The target is a bacterial putative Se/S carrier protein-like domain-containing protein.

Target sequence: MNAQQYCVFLFPSVSYVLKAEKILKDRKIDHKLIPVPRQISADCGVCLRIAVDQQEIVVGMLQGTADWESMVLL

Starting antibody Fv, each chain numbered sequentially: VH: QVQLVQSGAEVKKPGASVKVSCKASGYTFTDGWMHWVRQAPGQGLEWMGRIVPEDGSTKYAPRLQDRVTMTRDTSTSTVYMELSSLRSEDTAVYYCAREKNQNGLDYWGQGTTVTVSS VL: DVVMTQSPLSLPVTLGQPASISCKSSQSITFSNDKWGLHWFQQRPGQSPRRLIYKVSNRASGVPDRFSGSGSGTDFTLKISRVEAEDVGVYYCMQRLQYPLTFGQGTRLEIK

Every structure here, and every verdict on whether a mutation helps, harms or preserves binding, is computed rather than measured.

Trial 1. What happens with lysine in place of VH Val52, which rests against target Pro12 and Tyr16, and histidine in place of VL Asn33, which grazes target Glu56?

Result: Predicted binding is far weaker, and the starting design remains the parent. No reliable complex emerges. A long, charged side chain may suit valine's nonpolar patch poorly, though either mutation could be responsible.

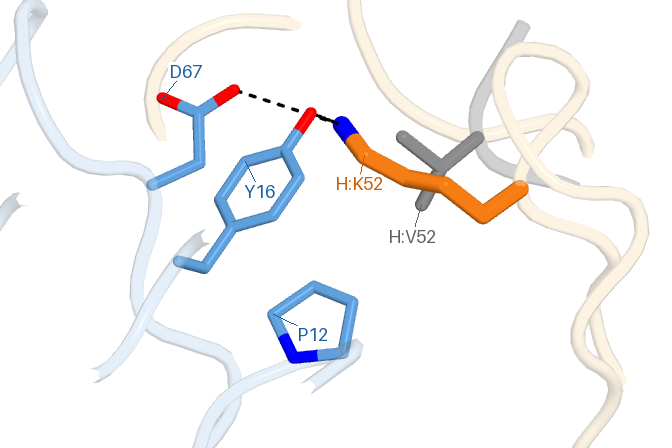
Lysine in place of VH Val52 near target Pro12, Tyr16 and Asp67, with the old side chain gray, the new orange and the target blue. Only one of the repeated predictions is pictured each time, with dashes for its possible hydrogen bonds; a bond that most other predictions lack is treated as absent in the text.

Trial 2. VH Gln102 lies against target Trp68 and hydrogen-bonds to its backbone, while VL Leu101 has no steady contact. How does asparagine in place of Gln102, with isoleucine in place of Leu101, fare?

Result: The design ranks about level, so the parent stays. The shorter amide keeps its hold on target Trp68, which may explain the tolerance.

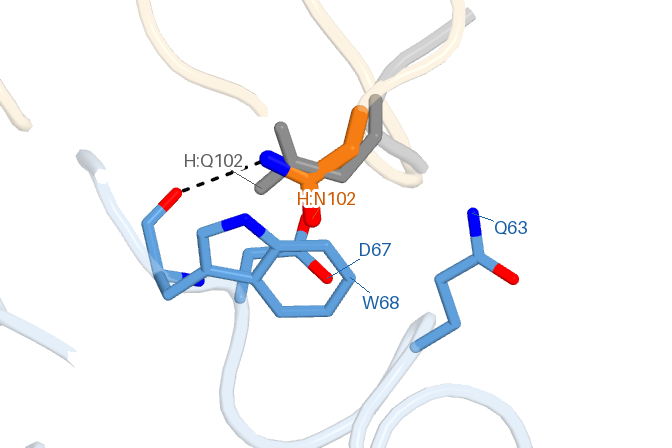
Asparagine in place of VH Gln102, beside target Gln63, Asp67 and Trp68.

Trial 3. What about glycine in place of VH Asn103, which has no lasting contact, and phenylalanine in place of VL Tyr99, which leans on target Glu69?

Result: Predicted affinity increases, and both mutations carry forward. VL Phe99 still meets target Glu69 and adds a backbone hydrogen bond to target Ser70. VH Asn101 and Gln102 gain contact with target Gly64 and Asp67, so glycine may let their loop settle closer, although neither mutation is tested alone.

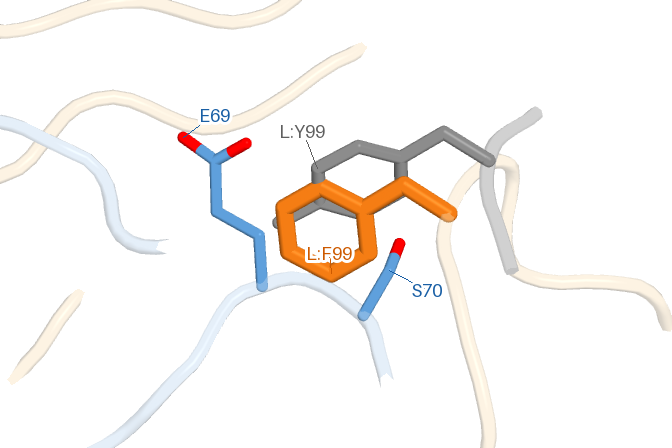
Phenylalanine in place of VL Tyr99, with target Glu69 and Ser70.

Trial 4. VH Asp55 hydrogen-bonds to target Ser13, VL Phe31 covers target Gln55 and Met71, and VL Asn33 brushes target Glu56. What follows from alanine in place of Asp55, methionine in place of Phe31 and tyrosine in place of Asn33?

Result: The design ranks lower and is dropped. The binder shifts, with VL Tyr33 against target Gln55, Val59 and Met71. That gain probably fails to offset the lost bond at VH Ala55 and the disengagement of VL Met31.

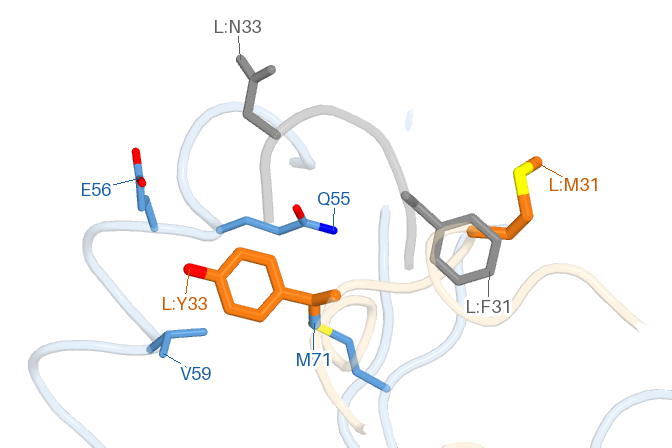
Tyrosine in place of VL Asn33 and methionine in place of VL Phe31 near target Gln55, Val59 and Met71, with the parent overlaid.

Trial 5. VH Ser57 touches target Pro12, and VH Gln102 now meets target Gln63, Asp67 and Trp68. What do isoleucine in place of Ser57 and aspartate in place of Gln102 do?

Result: They are predicted to diminish binding greatly, and neither is kept. The modelled complex is too uncertain to read. Aspartate cannot donate a side-chain hydrogen bond as glutamine and asparagine can, and target Asp67 may repel it; the bulkier isoleucine could also contribute.

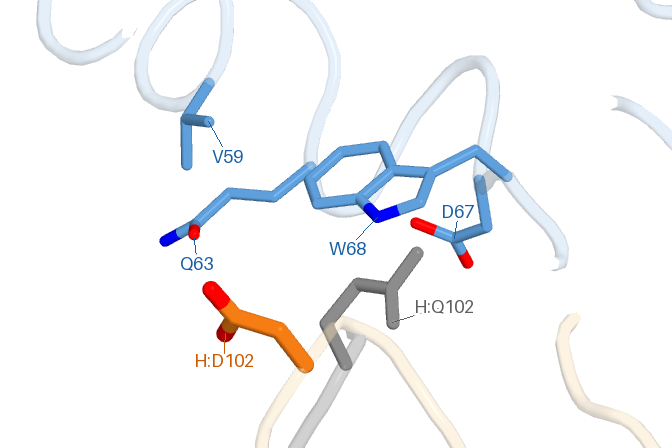
Aspartate in place of VH Gln102, near target Gln63, Asp67 and Trp68.

Trial 6. How does the design respond to phenylalanine in place of VH Val52, on target Pro12 and Tyr16, and tyrosine in place of VH Asn101, on target Gly64?

Result: It is far inferior by the score, and the parent stands. Without a dependable placement, crowding by the rings is only a guess.

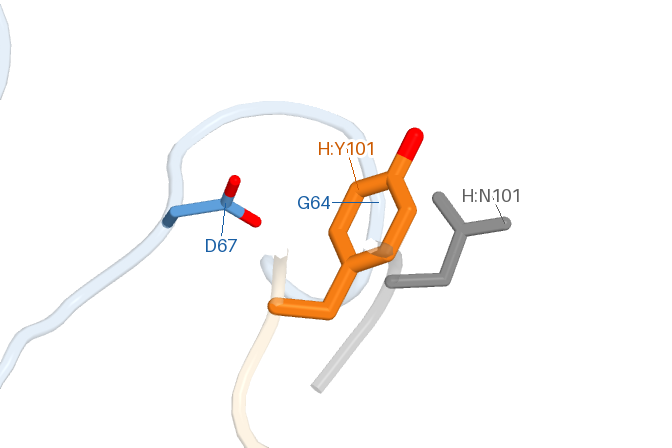
Tyrosine in place of VH Asn101, with target Gly64 and Asp67.

Trial 7. In VL, Phe31 contacts target Gln55 and Met71, Ser32 skims target Glu56, and Phe99 meets target Glu69 and Ser70. What comes of isoleucine in place of Phe31, glycine in place of Ser32 and methionine in place of Phe99?

Result: Predicted binding is stronger, and this becomes the parent. VL Ile31 nestles against target Cys7, Met71, Val72 and Leu73, VL Gly32 just reaches target Val52, and VL Met99 preserves the earlier contacts. A branched aliphatic side chain may fit these nonpolar strand residues better than a ring, but the gain belongs to the whole set.

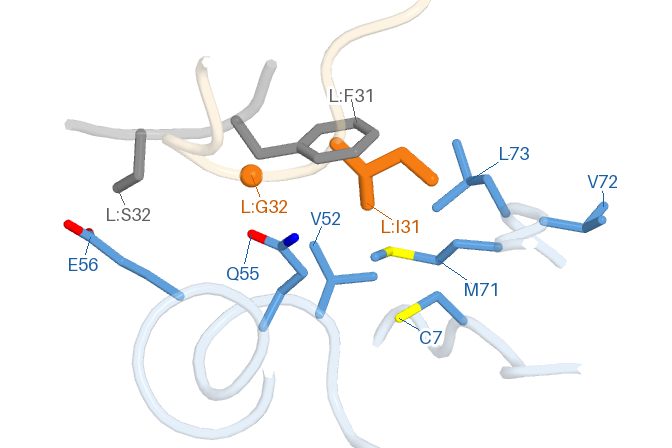
Isoleucine in place of VL Phe31 and glycine in place of VL Ser32, near target Cys7, Val52, Met71 and Leu73.

Trial 8. VH Ser57 sits on target Pro12, VL Ile31 occupies that nonpolar patch, and VL Arg96 hydrogen-bonds to the backbone of target Trp68 and Glu69. What about proline in place of Ser57 and tyrosine in place of both Ile31 and Arg96?

Result: Predicted affinity decreases sharply, leaving the parent unchanged. VH Pro57 keeps its contact, and VL Tyr31 meets target Gln55, Met71 and Leu73, but VL Tyr96 only grazes target Glu69. Neighboring VL Leu97 and Gln98 also lose contacts, suggesting that arginine anchors this loop.

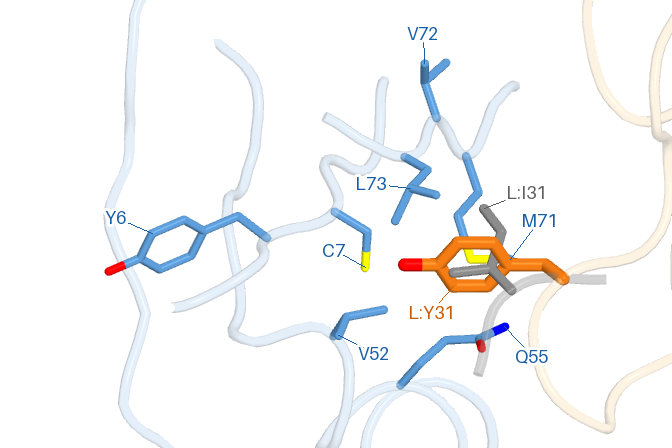
Tyrosine in place of VL Ile31, near target Cys7, Gln55, Met71 and Leu73.

Trial 9. What changes with arginine in place of VH Lys59, salt-bridged to target Glu69, and leucine in place of VL Gly32, lightly touching target Val52?

Result: The variant ranks lower and is set aside. VH Arg59 pairs with target Asp43 and Glu69, and VL Leu32 lies against target Gln55 and Glu56. These added contacts do not explain the decline.

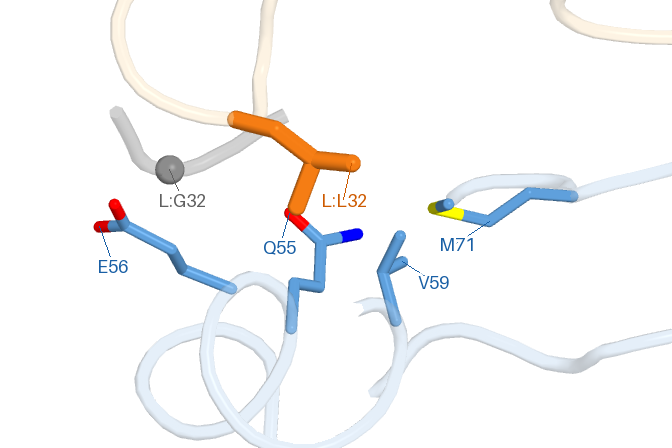
Leucine in place of VL Gly32 beside target Gln55 and Glu56, with the parent overlaid.

Trial 10. VL Asp34 hydrogen-bonds to target Gln55, while VH Lys100 and VL Gly37 lack steady contacts. How do glutamate in place of Lys100 and serine in place of both Asp34 and Gly37 fare?

Result: Predicted binding is essentially unchanged, and the parent is retained. VL Ser34 still bonds to target Gln55 and the other two stay unengaged, so a charge at VL position 34 seems dispensable.

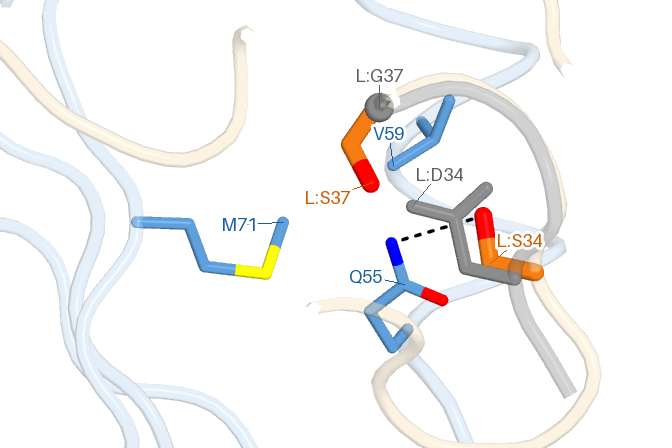
Serine in place of VL Asp34 and Gly37, with target Gln55, Val59 and Met71.

Trial 11. VH Gly103 has no steady contact; VL Ile31 sits by target Met71, VL Gly32 by target Val52 and VL Met99 by target Glu69 and Ser70. What happens with asparagine in place of Gly103, leucine in place of Gly32 and tyrosine in place of both Ile31 and Met99?

Result: The design ranks far lower and is discarded. VH Asn103 brushes target Gln63 and VL Leu32 meets target Gln55 and Met71, but VL Tyr31 retains only target Met71. Backbone bonds from VL positions 97 and 99 to the target strand disappear, perhaps because the added bulk prevents a close approach.

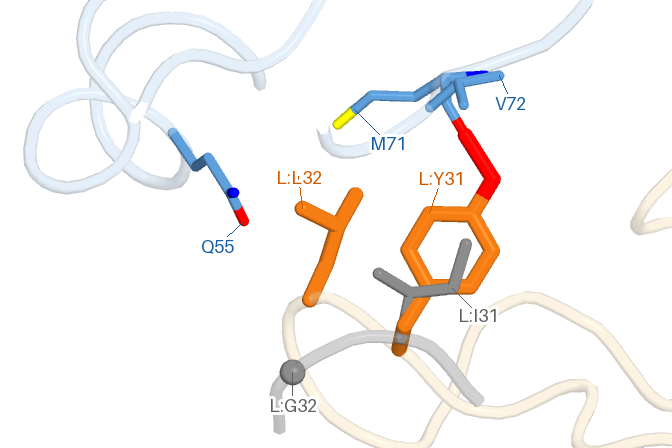
Tyrosine in place of VL Ile31 and leucine in place of VL Gly32 near target Gln55, Met71 and Val72, with the parent overlaid.

Trial 12. VH Arg50 forms a salt bridge with target Glu69, VL Asp34 bonds to target Gln55, and VL Val56 and Leu101 have no stable contacts. What follows from leucine in place of Arg50, serine in place of Asp34 and isoleucine in place of both Val56 and Leu101?

Result: The set is predicted to boost binding and gives the new parent. VH Leu50 and both isoleucines make no steady contact, and VL Ser34 hardly reaches target Gln55. That glutamine now hydrogen-bonds to VL Trp36 and the backbone of VL Ile31, while VH Glu54 settles against target Tyr16. The benefit looks indirect and cannot be assigned to one mutation.

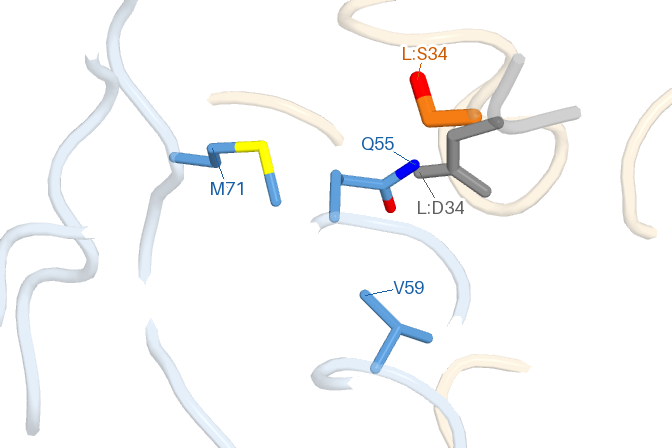
Serine in place of VL Asp34, near target Gln55, Val59 and Met71.

Trial 13. VH Asp55 bonds to target Ser13, VH Ser57 touches target Pro12, and VL Ser34 skims target Gln55. What about asparagine in place of Asp55, alanine in place of Ser57 and phenylalanine in place of Ser34?

Result: Predicted affinity decreases, so the parent stays. VH Asn55 bonds to target Ser13 and Ser15, and VH Ala57 keeps its contact. VL Phe34 spreads over target Gln55, Glu56 and Val59, but VL Trp36 loses its hydrogen bond there, a possible cost of the ring.

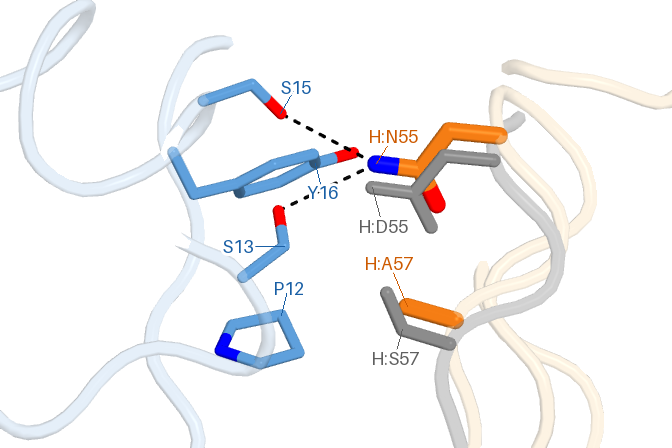
Asparagine in place of VH Asp55 and alanine in place of VH Ser57, with target Pro12, Ser13 and Ser15.

Trial 14. VH Asn101 grazes target Gln63, Gly64 and Asp67, while VL Leu97 rests on target Met71 and pairs with its backbone. What do glutamine in place of Asn101 and arginine in place of Leu97 do?

Result: The design is comparable by the score and is not adopted. VH Gln101 meets target Gly64. VL Arg97 keeps the pairing and adds a side-chain bond to the backbone of target Met71, possibly compensating for leucine's lost packing.

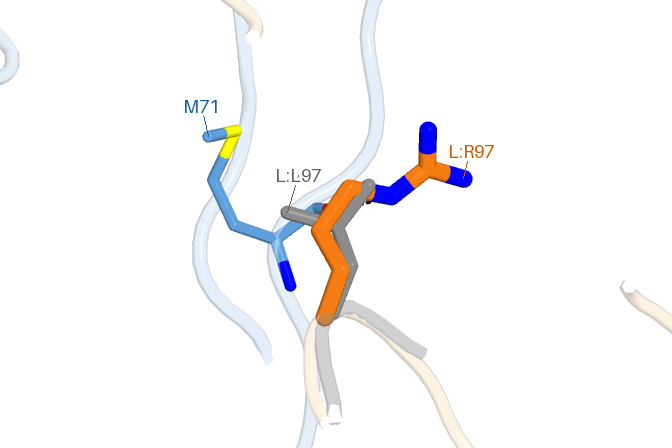
Arginine in place of VL Leu97, beside target Met71.

Trial 15. VL Ile31 contacts target Val52, Gln55, Met71 and Leu73; VH Leu50, VH Gly103 and VL Ile56 have no steady contacts. What if starting residues return, with arginine in place of Leu50, asparagine in place of Gly103, phenylalanine in place of Ile31 and valine in place of Ile56?

Result: Predicted binding is weaker, and the parent holds. VH Arg50 regains its salt bridge and VL Phe31 covers target Gln55, Val59 and Met71. However, VL Trp36 loses its bond to target Gln55 and its contact with target Met71, perhaps displaced by the ring.

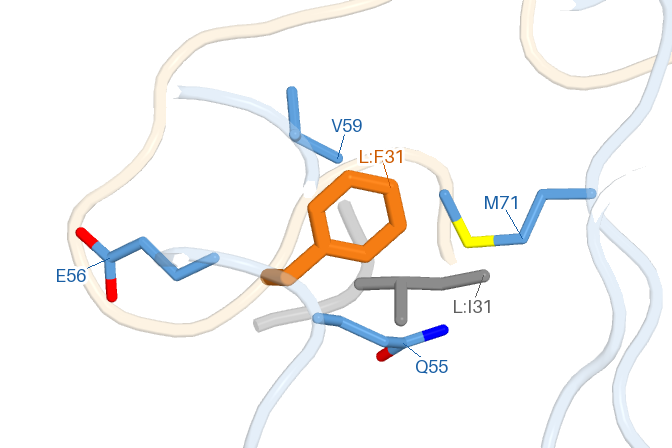
Phenylalanine in place of VL Ile31 near target Gln55, Val59 and Met71, with the parent overlaid.

Trial 16. What comes of threonine in place of VL Lys55, hydrogen-bonded to target Gln63, and glycine in place of VL Leu97, seated on target Met71?

Result: The pair is inferior by the score and is not kept. VL Thr55 loses the bond, and VL Gly97 retains only the backbone pairing. Either lost side-chain contact could account for the drop.

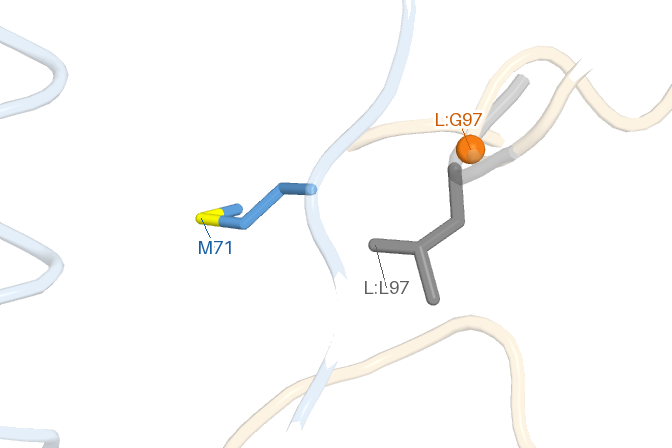
Glycine in place of VL Leu97, beside target Met71.

The best design comes from trial 12 and ranks far higher than the start, with a confidently predicted interface. It carries VH Leu50 and Gly103, and VL Ile31, Gly32, Ser34, Ile56, Met99 and Ile101.

Final design: VH: QVQLVQSGAEVKKPGASVKVSCKASGYTFTDGWMHWVRQAPGQGLEWMGLIVPEDGSTKYAPRLQDRVTMTRDTSTSTVYMELSSLRSEDTAVYYCAREKNQGGLDYWGQGTTVTVSS VL: DVVMTQSPLSLPVTLGQPASISCKSSQSITIGNSKWGLHWFQQRPGQSPRRLIYKISNRASGVPDRFSGSGSGTDFTLKISRVEAEDVGVYYCMQRLQMPITFGQGTRLEIK

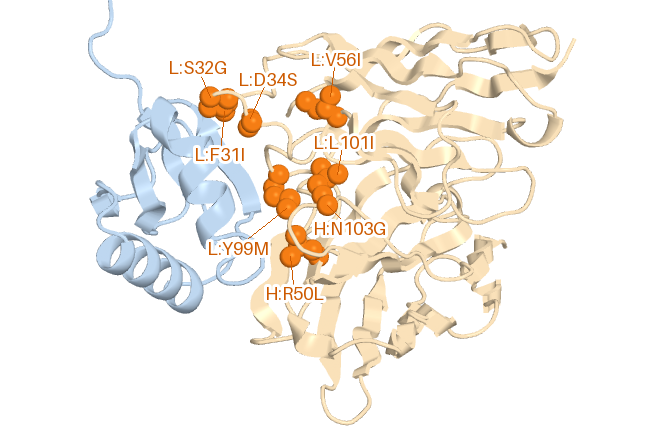
The final complex, with the target pale blue, the binder pale orange and side chains that differ from the start as orange spheres.

The predictions favor a binder that hydrogen-bonds to the target backbone from Trp68 to Met71. That means arginine at VL 96, an amide at VH 102, leucine or arginine at VL 97, and methionine or phenylalanine at VL 99. Around target Gln55, Met71 and Leu73, they favor isoleucine at VL 31 and small residues at VL 32 and 34, alongside VL Trp36. VH Trp33 and Val52 cover target Pro12 and Tyr16, while VH Glu54, VH Asp55 and VL Lys55 supply polar partners for target Lys19, Ser13 and Gln63, respectively. Glycine at VH 103 accompanies the higher-ranking designs, and the salt bridge from VH 50 appears unnecessary.

Since mutations come in groups, lessons about single positions remain inferences. The predictions disfavor designs with rings at VL 31 or 96, leucine at VL 32, large residues at VH 52 or aspartate at VH 102. Above all, they favor preserving a close fit over adding bulk for extra contacts.